Changing a minibinder against a TY-Chap domain protein

The target is a TY-Chap central domain-containing protein from Cyanobacteriota.

Target sequence: MGPTDRLDAEVFATEAQQQCFAAIAAALMAAGRWPRRPAVRSPILTLNQDETTVAIEVQPYGSTESWVAVWSYLVTGCPLSADLLLFLLRENFNVRFGVFAIAGVGDVVFRARLLGSSCTVDKLLAVVNEVGAVTTQWDRVIAEHWGGERAAERMCYPDWVPVMAAPAPPWRQGG

Starting binder sequence: SNEEEQIEMVEELLRLFEEIESKDEVDEELVKKFNEVLKEKAEKFPKVAPKVFLLVLMDPSSVVDYVERLRSKQ

All structures and binding outcomes here are computed predictions, not measurements.

1. Where does the V52->S variant stand in predicted binding relative to the reference, the best design so far (here the starting binder)? Prediction: Far behind. V52, in the binder's third helix, only grazes target T4, and with serine the complex cannot be modelled reliably. So faint a contact explains little; valine may instead support the binder's own fold.

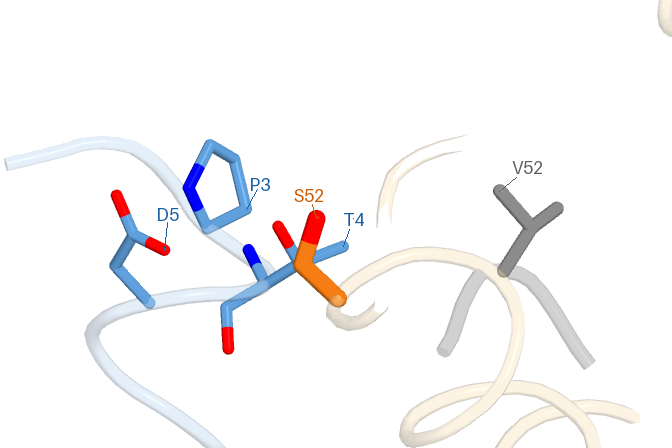
V52->S overlaid on the earlier pose near target P3, T4 and D5, with the old side chain gray, the new one orange and target residues blue. Throughout, dashed lines are the polar contacts of just the one model drawn; only those that persist from model to model count as bonds in the text.

2. Is the V52->Y variant predicted to be worse at binding than the reference? Prediction: Yes, worse. The light touch on target T4 again gives way to an uncertain placement. With both a small polar residue and a large aromatic one doing poorly, this position probably suits a compact hydrophobic side chain.

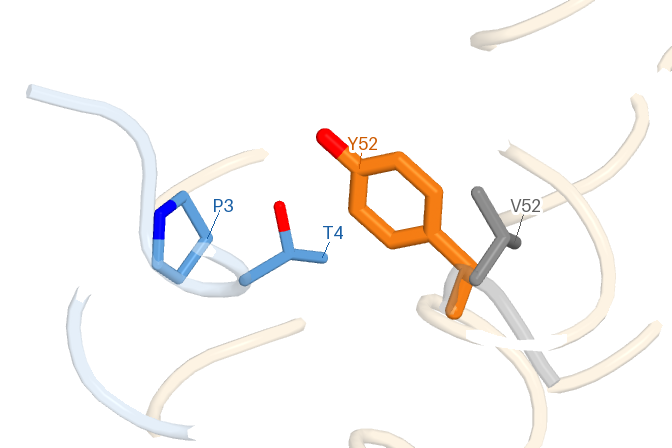
V52->Y near target P3 and T4.

3. Does F53->A hurt or help modelled binding? Prediction: It hurts. Binder F53, in the third helix, lies against target A22, A25, A26 and M29, a nonpolar stretch of helix. The variant has no dependable binding arrangement, probably because a methyl group cannot cover that surface as the ring does.

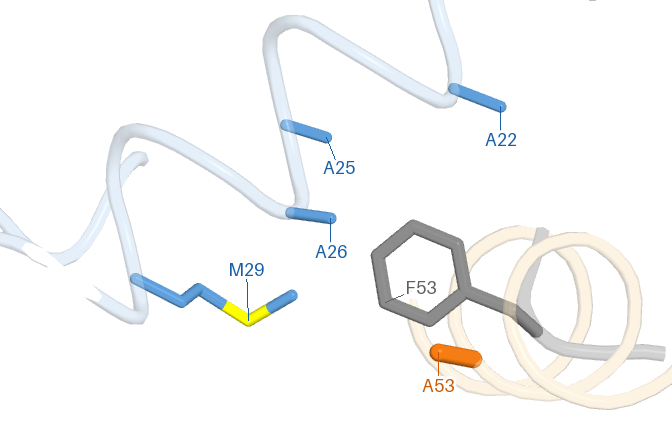
F53->A beside target A22, A25, A26 and M29.

4. Is the target expected to be bound less tightly after P50->D? Prediction: Yes, less tightly. P50, in the binder's third helix, has no lasting contact with the target, and the variant's position is unresolved. Contacts offer no explanation, though a negative charge may be unwelcome here.

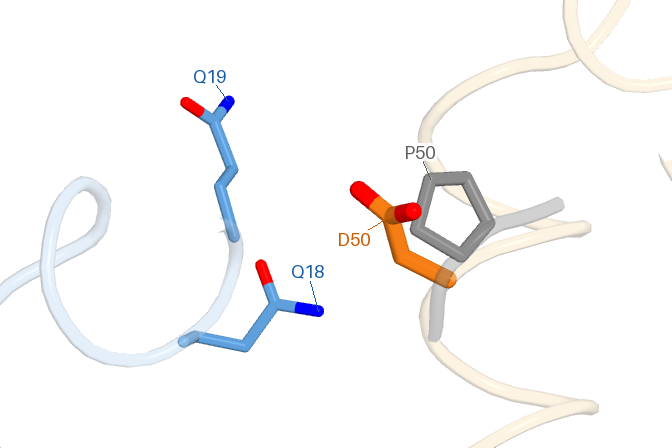
P50->D overlaid on the earlier pose near target Q18 and Q19.

5. Would one anticipate the variant with K51->D and F53->W to bind less well than the reference? Prediction: Yes, weaker binding is anticipated. Binder K51 rests on target T4 and forms a salt bridge with target D8, while binder F53 covers the nonpolar stretch. No clear binding mode emerges with both replaced. Aspartate could repel D8 and tryptophan could be too bulky, but their effects cannot be separated.

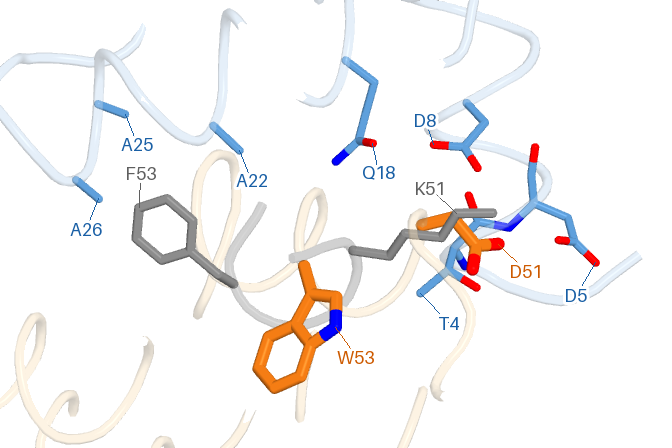
K51->D and F53->W overlaid on the earlier pose near target T4, D8, A22, A25 and A26.

6. Where does the variant with I20->W and L55->V stand against the reference in predicted binding? Prediction: Behind it. In the binder, I20 of the first helix meets target W34, and L55 of the third meets target P3 and T4. The variant cannot be placed with confidence. Crowding at W34 or a shorter reach toward P3 could each be responsible.

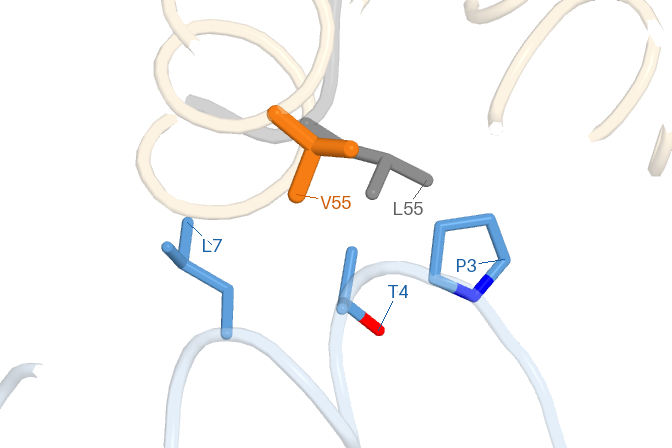
L55->V beside target P3, T4 and L7.

7. Is the I20->F variant predicted to be a worse binder than the reference? Prediction: Yes, worse. Isoleucine fits against target W34, whereas phenylalanine leaves the complex ill defined. Aromatic rings can pair well, but this result and the tryptophan variant suggest there is little room for a second ring.

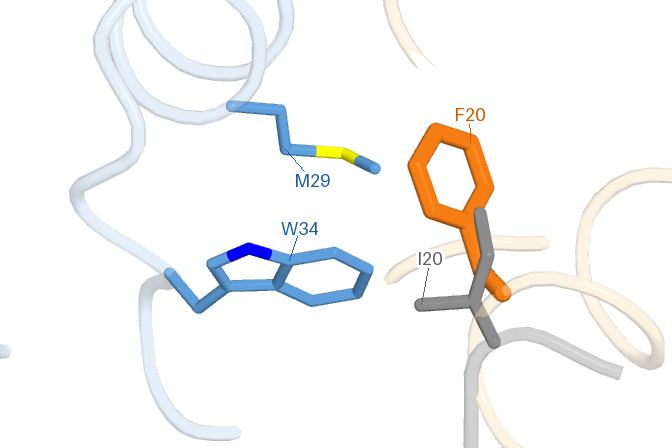
I20->F near target M29 and W34.

8. Does P50->N hurt or help predicted binding? Prediction: It helps greatly, and this variant becomes the reference. Proline has no stable target contact, and asparagine only brushes target A22. Elsewhere, binder L57 gains target P38 and binder D65 gains target P3, while binder V31 loses target M29. The benefit may be indirect: asparagine could let the third helix settle differently without bringing aspartate's charge.

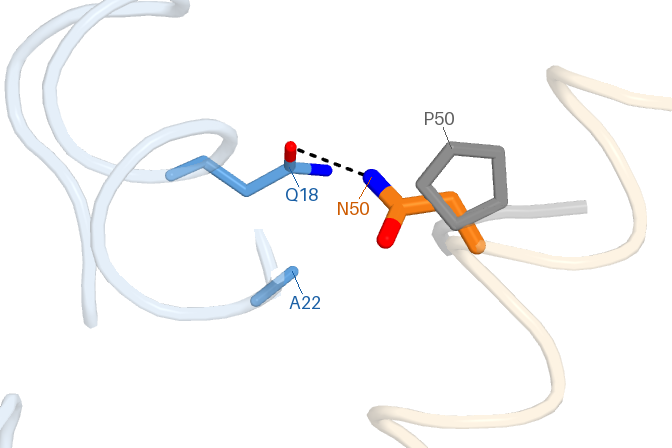
P50->N near target Q18 and A22.

9. Will the target be held less tightly after M58->F, as modelled? Prediction: Yes, much less tightly. M58, in the binder's third helix, nestles among target L7, V11, F21 and P38. Phenylalanine keeps all but V11 and also reaches target R41 and S42. Flexible methionine presumably follows the shape of this hydrophobic pocket better than a rigid ring.

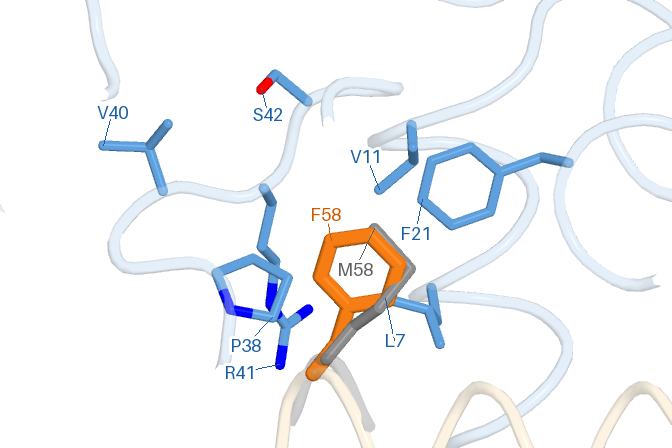
M58->F among target L7, V11, F21, P38, R41 and S42.

10. Would one anticipate the L55->G variant to bind less well than the reference? Prediction: Yes, far weaker binding is anticipated. Binder L55 covers target P3 and T4, and with glycine no reliable complex is found. Glycine removes the side chain and tends to loosen helices, and either effect could matter.

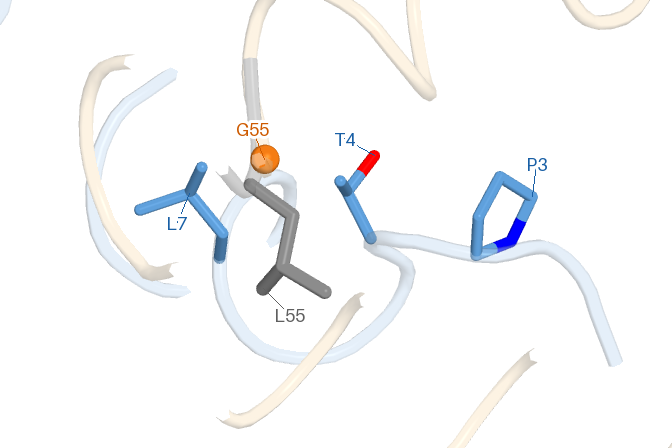
L55->G beside target P3, T4 and L7.

11. Where does the F17->M variant stand relative to the reference in computed binding? Prediction: Ahead, so it is the new reference. F17, in the binder's first helix, contacts target M29, W34 and R37. Methionine keeps W34 and R37 but gives up M29, and binder L38 now meets target A26. A slimmer, more pliable side chain may let the surrounding surfaces fit better.

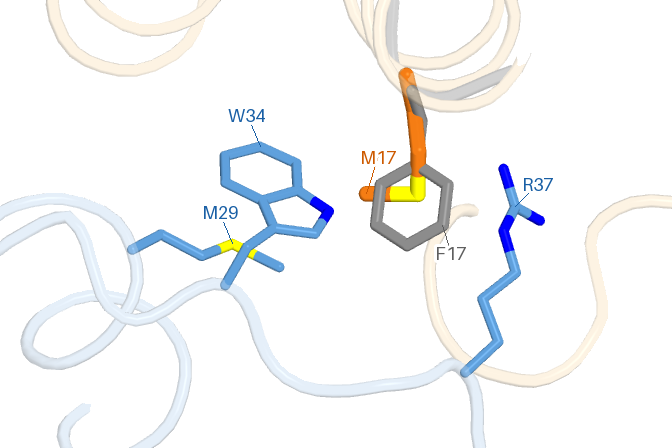
F17->M near target M29, W34 and R37.

12. Is the variant with V31->S and M58->F predicted to bind worse than the reference? Prediction: Yes, far worse. V31, in the binder's second helix, leans on target W34, while serine merely skims target M29. Binder F58 keeps methionine's pocket contacts and adds target R41, and binder D65 loses target P3. M58->F is the likelier cause, given its result alone. Since target V11 stays in contact this time, the ring's shape seems a better explanation than losing that contact.

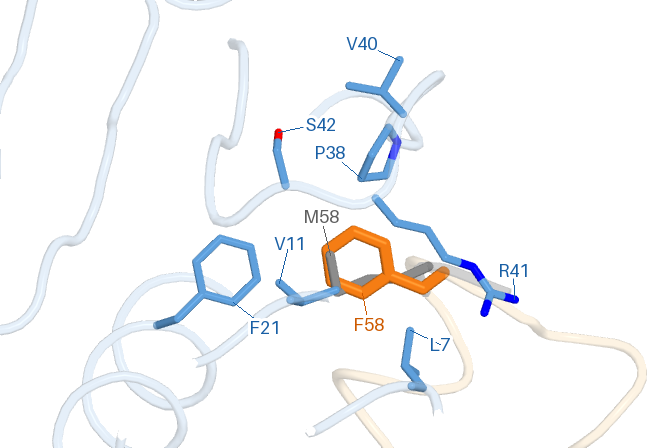
M58->F among target L7, V11, F21, P38 and R41.

13. Do V31->S and N35->A together hurt or help predicted binding? Prediction: They help, and both carry forward in the new reference. Before, binder V31 touches target W34, and binder N35, a turn along the second helix, touches target A30 and hydrogen-bonds to the backbone of target M29. Now S31 makes a hydrogen bond to that backbone and contacts target G32 and W34, while A35 sits on M29 and A30.

Binder V26 also gains target W34, and binder E28 and K32 gain target G32, although binder L38 leaves target A26 and a salt bridge from binder K47 to target E15 disappears. The smaller pair may let the helix approach the target loop more closely, but neither change can be credited alone.

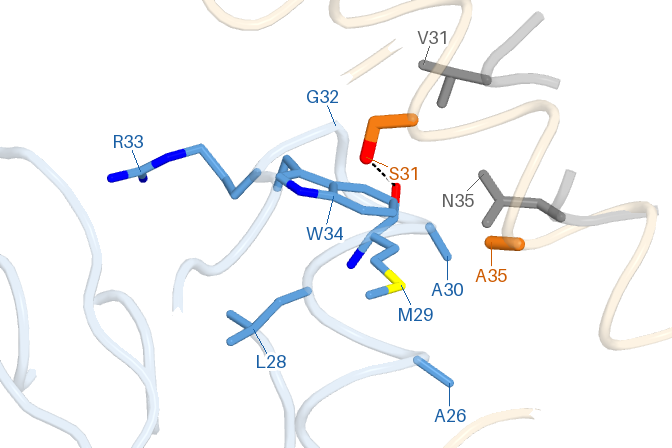
V31->S and N35->A beside target M29, A30, G32 and W34.

14. Is the target expected to be bound less tightly after I20->M and R69->E? Prediction: Yes, much less tightly. Binder position 20 still meets target W34. In the binder's fourth helix, R69 lies on target G2 and P3, whereas glutamate hydrogen-bonds to target T4. Binder K47 regains its salt bridge and binder K51 bonds to the T4 backbone. However, binder E21 and S31 lose their hydrogen bonds to target W34 and M29, and binder E28 leaves target G32. The gains apparently cannot offset the looser hold around W34, and either change could be the cause.

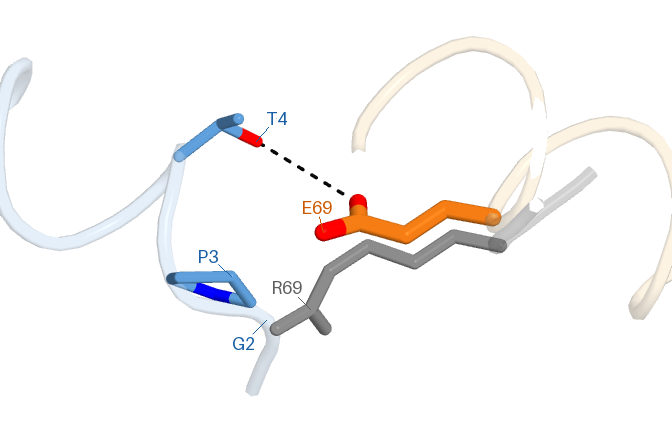
R69->E near target G2, P3 and T4, with the old binder overlaid on the new pose.

15. Would one anticipate the M58->T variant to bind less well than the reference? Prediction: Yes, weaker binding is anticipated. Methionine reaches target L7, V11 and F21. Threonine keeps only V11 of these, adding target F12 and a backbone hydrogen bond to target R41. Other contacts shift too: binder L57 picks up target F21, while binder L54 loses both F12 and F21. A short, polar side chain probably underfills the pocket and unsettles its neighbors.

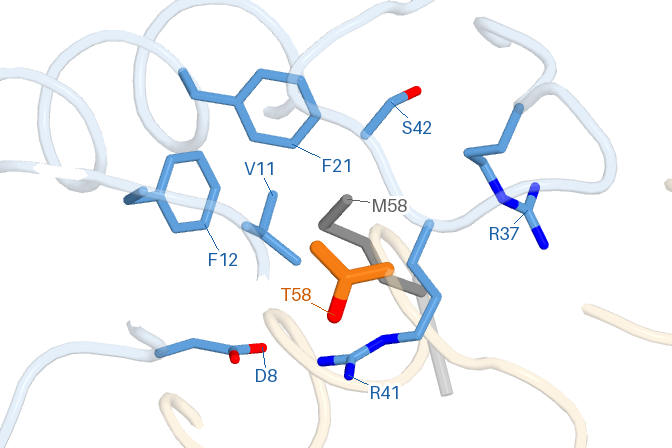
M58->T near target V11, F12, F21 and R41.

16. Where does the variant with I20->M and A35->K stand against the reference in predicted binding? Prediction: Far behind. Binder M20 retains target W34, but lysine at binder position 35 keeps only target A30, losing alanine's contact with M29. Despite new contacts from binder F34 and R69, binder E21 and V26 lose their hold on target W34, and binder E28 leaves target G32. Lysine may be too long here. The E21 and E28 losses recur in both I20->M variants, which casts suspicion on methionine, though it is never tested alone.

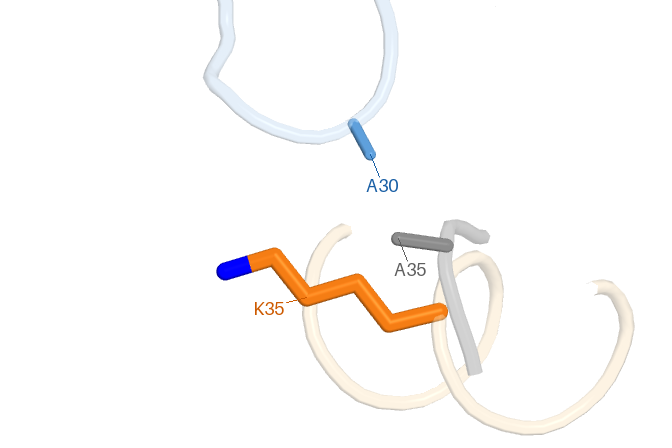
A35->K beside target A30, with the old binder overlaid on the new pose.

The best design is variant 13, which carries F17->M, V31->S, N35->A and P50->N. It has a confidently modelled interface and is predicted to bind far better than the starting binder.

Final binder sequence: SNEEEQIEMVEELLRLMEEIESKDEVDEELSKKFAEVLKEKAEKFPKVANKVFLLVLMDPSSVVDYVERLRSKQ

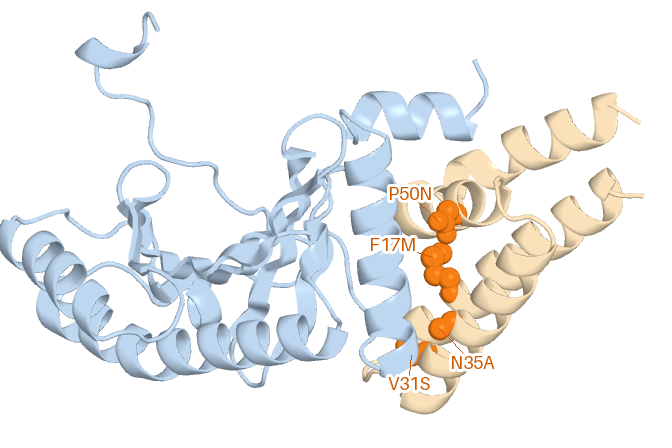
The whole final complex, with the target pale blue, the binder pale orange and side chains that differ from the start as orange spheres.

The predictions favor a binder whose third helix presents well-fitted hydrophobic side chains: F53 on the target's A22 to M29 stretch, L54 on target F12 and F21, L55 on target P3 and T4, and flexible M58 among target L7, V11 and F21. In the same helix they favor compact V52, and neutral asparagine at 50.

Around target W34, they favor binder M17 and I20, a hydrogen bond from binder E21, and the small S31 and A35 pair against target M29 to G32. Salt bridges from binder E21, D59 and D65 to target R37, R41 and R6 complete the modelled interface, though none is tested directly.

The predictions argue against stripping the side chain from binder position 53 or 55, aromatic rings at 20, 52 or 58, small polar residues at 52 or 58, and aspartate at 50. Changes at 51 and 69, lysine at 35 and methionine at 20 fare poorly only as parts of pairs, so the case against each is less certain.